Side-chain choices for a minibinder against a copper-binding protein

The target is a copper-binding protein from Methylococcales bacteria, and the sequence used here may be one domain of it.

Target sequence: MYKMMTVAFMALLAMGTAQATEHHSGHGGGAMGGGGGGGACMKPKLAKFFPENMATAAPESEISFVVININHPDQIEVTIKGIEVEAQAEFKDPFYLVKAKLPASLRNTVARINVKVNAKSPHCENTAGWLVKISE

The site is a set of strands and adjoining loops. It mixes hydrophobic target residues, including F50, V66, I68, P94, F95 and L97, with the positively charged K45, K48 and K92 and the negatively charged D93. The binder is a helical protein of 70 residues.

Starting sequence: SLAAALRRPASPAERKELYDRIKRYLDYYVLAEMGLAVPYALSEEDREALREFLRTPEGQRVFREFLDDV

Folding the sequences together gives this model.
């Protein structure tokens, strides 16, 4: 069944999920610690890591995961084998889809992907990690 | 359809069964949003209904439970 309904939804998503780099209205992550589904904040949940742990990935290919219980994508830091990488986050209510590219310098190696979710309160921070094997 | 099921009133038992079905669809929904191949694609109507449900507090609870299941 063919539907033409996606256009209207995309317009809202484009504005609402136009990267945190859009300055986020100068509120500086204004509700960063607040309002996250459970009053002041809820501990972030990271899941659905891709590629799967210990999977083989081509150099410079994309990795991804989902995050819930955050207020702003700037809370997310991604480090791959110690190299901080730029992450692209898109809000797909109720989760953020986060994507990043494996650094060009990583080839023929095993790399740990580390994700940290920052928050004003330590109890609303979280981390996760998994391994990928980067081919030639 | 999922859209019709979400609009209908339901007993607690029917609601639990619906939410268990939704959790299976959520796997496909997330895979599709990640740009990965899916064995079953939801119709646009069902995707919109699911997206709208996930914006509600109940939907967010169901999504959290989906992520917690192993």
């Amino acid at each position: 069944m063919y539907k033409m309904m996606t256009v209207a939804f995309m317009a809202l998503l484009a504005m609402g999920t136009a990267q945190a780099t859009e300055h986020h209205s100068g509120h500086g992550g204004g509700a960063m610690g607040g309002g996250g589904g459970g009053g002041a904040c809820m501990k972030p949940k990271l899941a659905k890591f891709f590629p799967e742990n210990m999977a083989t990935a081509a150099p410079e290919s994309e990795i991804s995961f989902v995050v819930i219980n955050i207020n702003h994508p700037d809370q997310i830091e991604v480090t791959i084998k110690g190299i901080e990488v730029e992450a692209q986050a898109e809000f797909k209510d109720p989760f953020y889809l986060v994507k990043a590219k494996l650094p060009a310098s990583l080839r023929n190696t095993v790399a740990r992907i580390n994700v940290k979710v920052n928050a004003k309160s330590p109890h609303c921070e979280n981390t996760a990690g998994w391994l990928v094997k980067i081919s030639e | 359809s999922l859209a019709a099921a979400l609009r209908r009133p339901a007993s607690p038992a029917e609601r639990k069964e619906l939410y268990d079905r939704i959790k299976r669809y959520l796997d496909y929904y997330v895979l599709a949003e990640m740009g990965l191949a899916v064995p079953y694609a939801l119709s646009e109507e069902d995707r919109e209904a699911l997206r709208e449900f996930l914006r509600t507090p109940e939907g967010q609870r169901v999504f959290r439970e989906f992520l917690d299941d192993v």

All structures and binding effects described here are computed, not measured. Each variant makes one change to the current lead, meaning the best design so far. At first that is the starting design, which cannot be placed reliably on the target.

Is Y29T predicted to bind better or worse than the starting design? Worse. The change replaces an aromatic ring in the binder's second helix with a small, branched side chain. Neither version has a dependable position on the target, so contacts cannot explain the result.

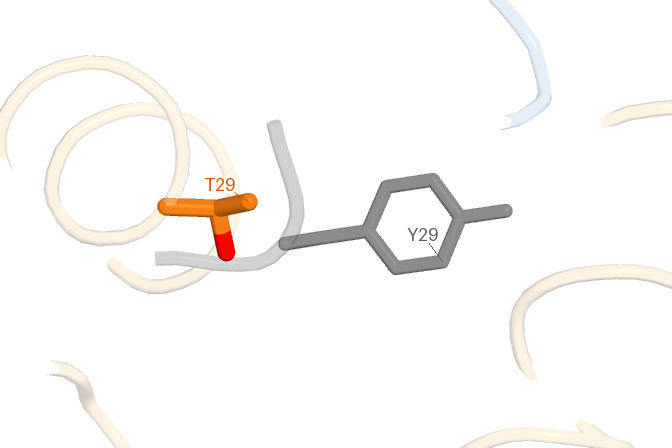
Y29T, with the old side chain gray and the new one orange; target residues, blue in these close-ups, are too distant to appear here. Here and below, any dashes link polar atoms that lie close in one sampled model; the text goes by what most predictions agree on, which may be fewer bonds.

Is the predicted effect of M34D beneficial, detrimental or neutral? Detrimental. A flexible, hydrophobic side chain in helix 2 becomes short and negatively charged. Aspartate is generally less comfortable in a helix, which may contribute, but the binding arrangement remains uncertain.

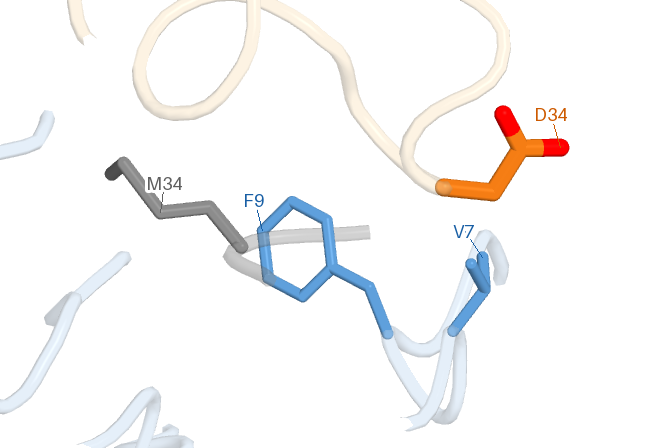
M34D, with target residues V7 and F9.

Is E33W expected to be worse at binding than the current lead? Yes, it is worse. Helix 2 gives up a negative charge for a bulky ring system. The charge may be useful, although neither complex is defined well enough to identify a partner for it.

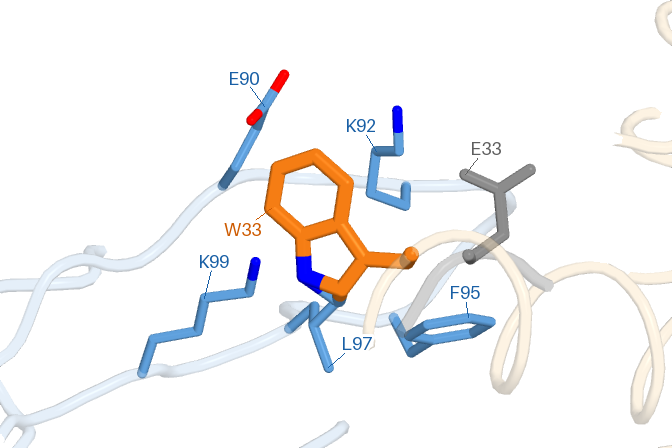
E33W, with target residues E90, K92, F95, L97 and K99.

Does M34W make predicted binding stronger or weaker? Weaker. Tryptophan keeps this helix 2 position hydrophobic but is larger and stiffer than methionine. The placement is again unresolved, so a poor fit is only a possibility.

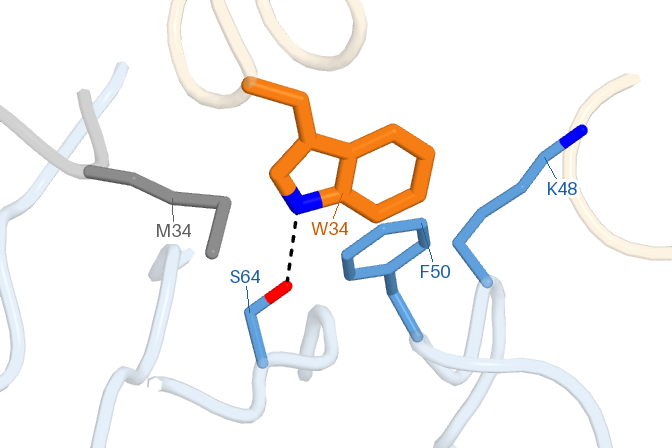
M34W, with target residues K48, F50 and S64.

Would L36G bind better or worse in the prediction? Worse. Glycine removes a hydrophobic side chain from a binder loop and allows the backbone more freedom. Either could matter, and there are no trustworthy contacts to separate them.

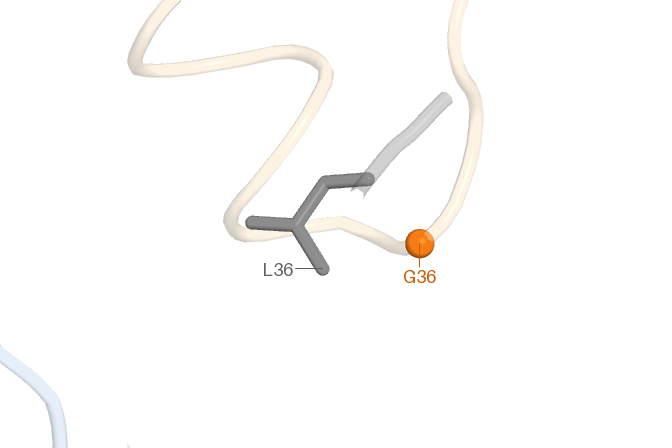
L36G, with no target residue near enough to show.

Does L67V help, hurt or leave modelled binding unchanged? It hurts. Valine has less reach than leucine and is less suited to a helix, here the binder's fourth. With the docking still unsettled, these are only general explanations.

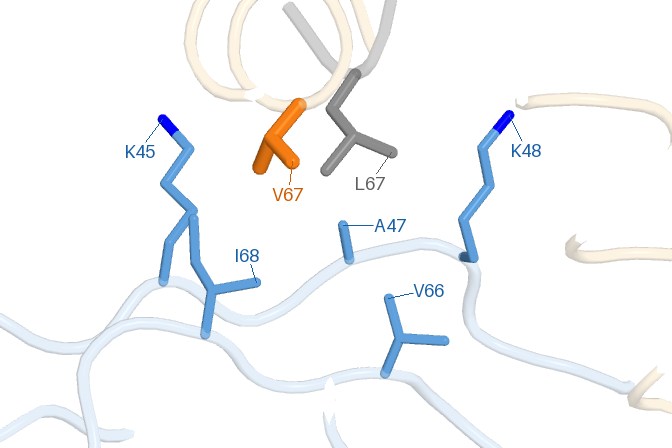
L67V, with target residues K45, A47, K48, V66 and I68.

Is F66Y predicted to bind worse than the current lead? No, it is far better. Adding a hydroxyl to this helix 4 ring gives a complex that can be modelled with confidence. The binder's Y66 rests against the target's K48 and hydrogen bonds to it. Phenylalanine's side chain cannot make that bond, which plausibly helps fix the binder in place. F66Y becomes the current lead.

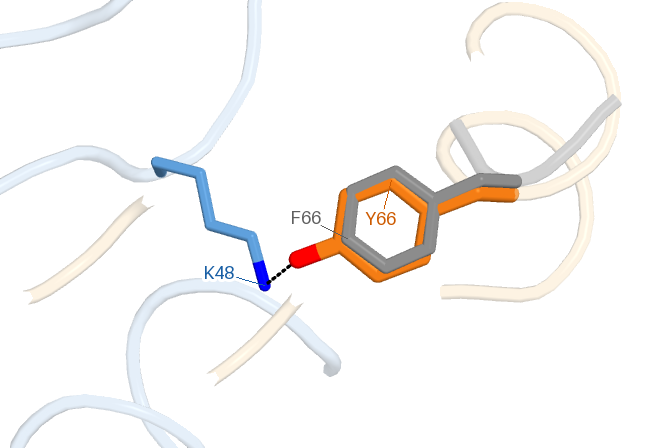
F66Y, with target residue K48.

With Y66 in place, is predicted binding stronger or weaker after L36G? Far weaker. In the current lead, the loop residue L36 lies against the target's F50. With glycine there, the binder no longer has a reliable placement, suggesting that this hydrophobic contact, a less flexible loop, or both help hold the interface together.

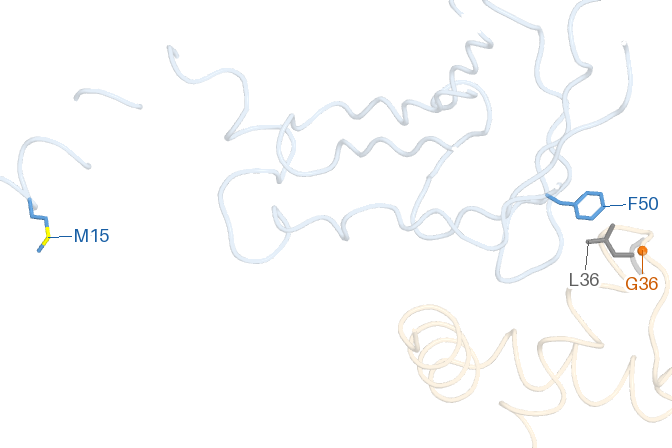
L36G, with target residues M15 and F50.

Should we expect R55N to bind better or worse than the current lead? Far worse, by the prediction. R55 in helix 3 lies against the target's D93. Asparagine hydrogen bonds to D93 instead, and the binder shifts: its Y29 bonds to the D93 backbone, while its V30 and L31 meet the target's F95 and F50, respectively. These gains do not explain the drop. A long, positive side chain may simply suit the acidic loop better.

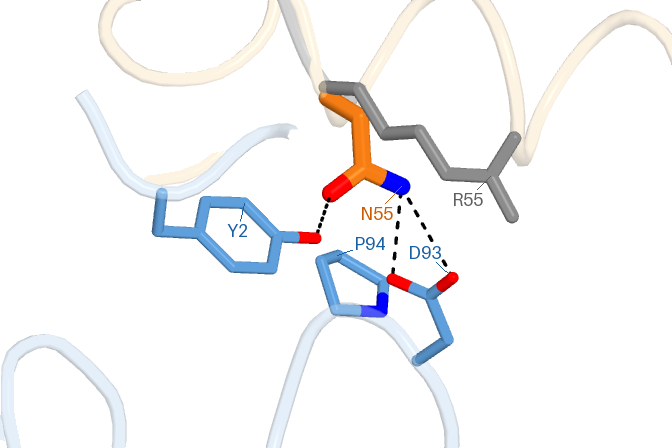
R55N, with target residues Y2, D93 and P94.

Is Q60W beneficial, detrimental or neutral for computed binding? Detrimental. Q60 in helix 4 touches the target's P94, and tryptophan reaches I68 as well. The binder moves, bringing its V30 against the target's F95 and turning its R55 contact with D93 into a salt bridge. However, the binder's F63 and R64 both lose I68, so the new ring may displace more useful packing.

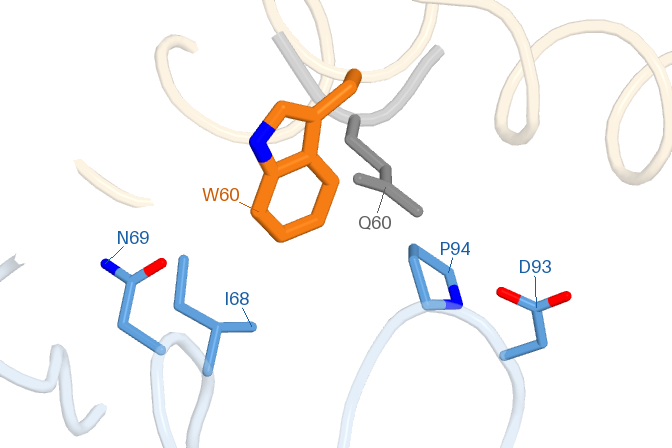
Q60W, with target residues I68, N69, D93 and P94.

Is V70Q a worse binder in the prediction? No, it is far better. Valine at the binder's tail only grazes the target's K48, whereas glutamine hydrogen bonds to it. The binder repositions, and its Y66 keeps its bond to K48 but stops packing against it. A longer, polar side chain seems a better match for the lysine's charged tip. The current lead is now F66Y+V70Q.

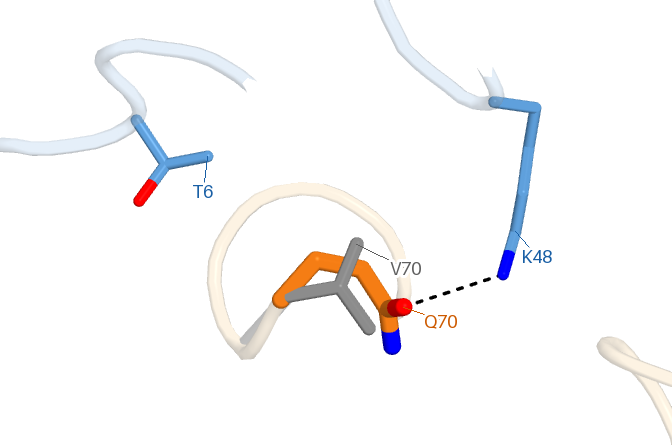
V70Q, with target residues T6 and K48.

Is modelled binding stronger or weaker with A37P? Neither; it is about equal. This binder loop position makes no lasting contact with the target as alanine or proline. Elsewhere, a hydrogen bond between the binder's Q60 and the target's D93 disappears without an evident cost. The change is not carried forward.

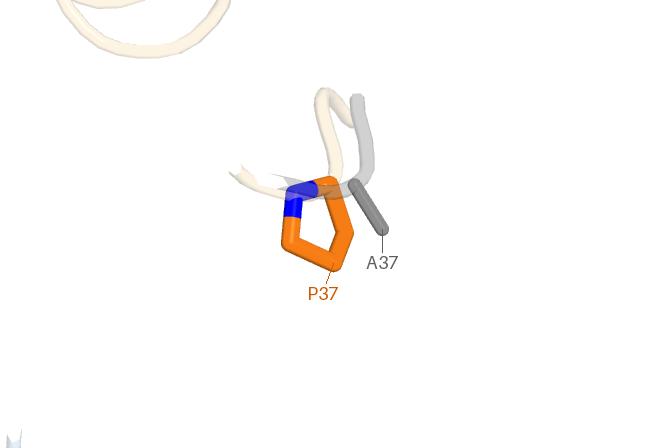
A37P, with no target residue close enough to appear.

Is R64F predicted to bind better or worse than the current lead? Worse. In this lead, R64 in helix 4 leans on the target's M42. Phenylalanine meets the target's I68 instead, and the binder shifts. A ring against isoleucine is reasonable chemistry, but it apparently does not replace what arginine's reach or charge provides.

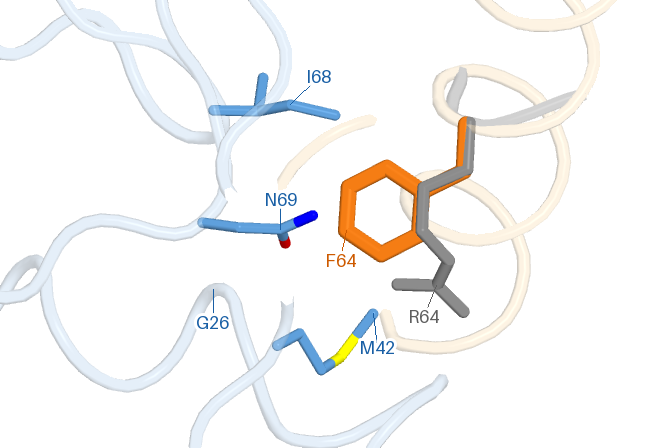
R64F, with target residues G26, M42, I68 and N69.

Is Y66Q helpful, harmful or neutral for predicted binding? Very harmful. Tyrosine's hydrogen bond to the target's K48 gives way to a glancing touch. In the shifted complex, the binder's Q60 loses its bond to D93 and its R64 leaves M42. The binder's V30 and L67 pick up the target's F95 and A47, and its R55 forms a salt bridge with D93, but these do not compensate. Polarity alone seems insufficient at position 66, where the ring probably holds the hydroxyl within reach of the lysine.

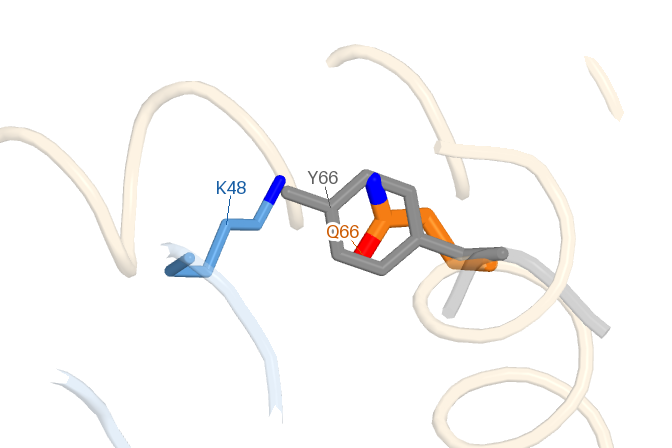
Y66Q, with target residue K48.

Is L67Q expected to bind worse than the current lead? Yes, it is worse. L67 in helix 4 sits against the target's K45 and I68. Glutamine keeps those contacts and adds a hydrogen bond to N69 and a backbone hydrogen bond with K45. But the binder moves: although its V30 gains the target's F95, its Q60 leaves P94 and its Y66 loses the bond to K48. The local gains may come at the expense of better interactions nearby.

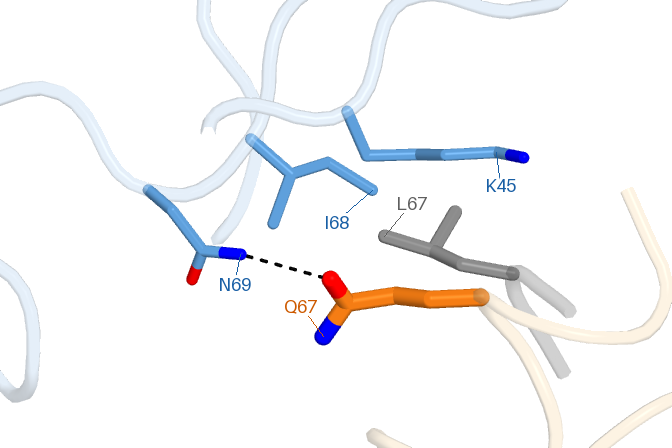
L67Q, with target residues K45, I68 and N69.

Does Q60R give stronger or weaker predicted binding? Stronger. The binder's glutamine hydrogen bonds to the target's D93 and touches P94, and arginine exchanges these contacts for a salt bridge with D93. As the binder adjusts, its L67 also gains a backbone hydrogen bond with the target's K45. Pairing opposite charges is the likely benefit, and the current lead becomes F66Y+V70Q+Q60R.

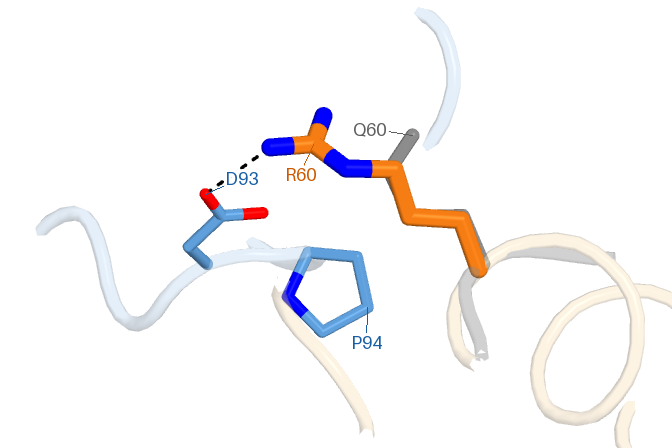
Q60R, with target residues D93 and P94.

Would L67F bind better or worse in the model? Neither; about the same. Phenylalanine retains leucine's packing with the target's K45 and I68 and extends to L46, A47 and V66, while the binder's M34 gains the target's F65. In return, the backbone bond with K45 goes, as do the binder's V30 contact and Y66 hydrogen bond with K48. The gains and losses appear to cancel, and the lead keeps leucine.

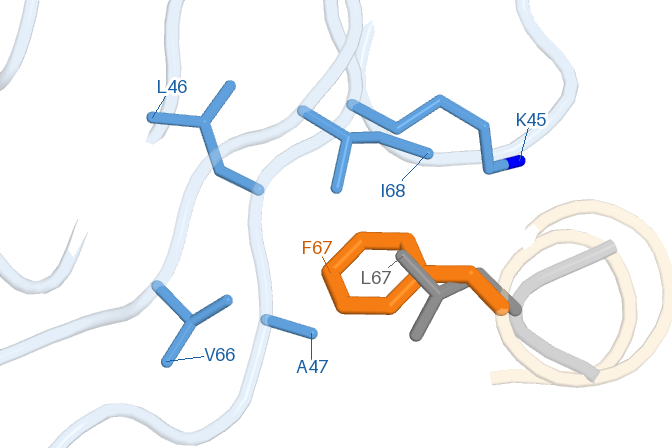
L67F, with target residues K45, L46, A47, V66 and I68.

Is the computed effect of L54F beneficial, detrimental or neutral? Detrimental. L54 in helix 3 only brushes the target's D93 and P94. Phenylalanine makes fuller contact with P94, but the binder shifts and its L67 loses the backbone bond with K45. Extra bulk here may nudge helix 4 out of a better position.

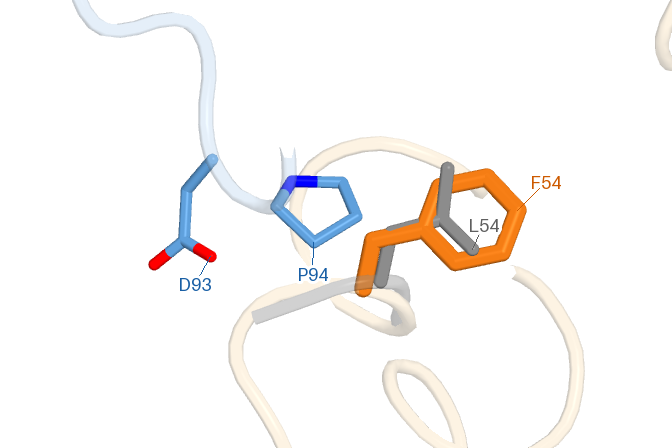
L54F, with target residues D93 and P94.

Is M34V predicted to be worse at binding than the current lead? Yes, it is worse. From helix 2, methionine stretches across the target's K48, S64, V66 and L97, whereas valine reaches only L97. The binder's E33 also loses the target's F95, though its L31 and L67 gain F50 and A47. Valine is probably too short to cover this patch. Together with the aspartate and tryptophan variants, this points to a need for a long, flexible, nonpolar side chain.

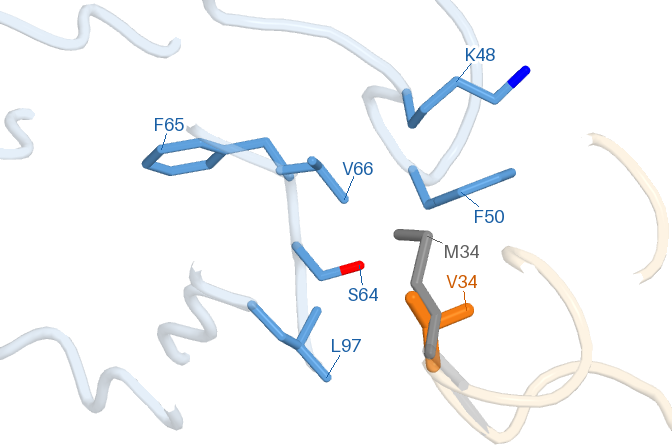
M34V, with target residues K48, F50, S64, F65, V66 and L97.

The best design overall is Q60R+F66Y+V70Q. It is predicted to bind far better than the starting design, with a confidently modelled interface.

Final sequence: SLAAALRRPASPAERKELYDRIKRYLDYYVLAEMGLAVPYALSEEDREALREFLRTPEGRRVFREYLDDQ

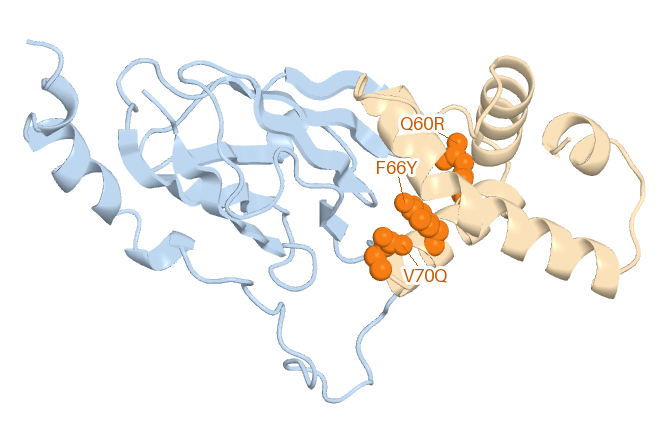
The final complex, with the target pale blue, the binder pale orange and the side chains of Q60R, F66Y and V70Q as orange spheres.

So what does this target want from a binder? The predictions favor well-placed polar partners for its K48: tyrosine at binder position 66 and glutamine at 70, alongside a salt bridge from the binder's D27. At the target's D93, they favor long, positive side chains, with arginine at both 55 and 60. The binder's E33 and D68 extend the charge pairing to the target's K92 and K45, although D27 and D68 are never varied.

The favored hydrophobic contacts are a flexible methionine at binder position 34 across the target's V66 and L97, leucine at 36 against F50, and leucine or phenylalanine at 67 against K45 and I68. The binder's F63, also unvaried, covers the target's I68, P94 and F95.

The predictions argue against shortening the side chains at binder positions 34, 36 and 55, putting large aromatic rings at 33, 34, 54, 60 or 64, and using glutamine at 66 or 67. Added contacts often come with a shifted binder and weaker predicted binding, so each change is best judged by what happens across the whole interface.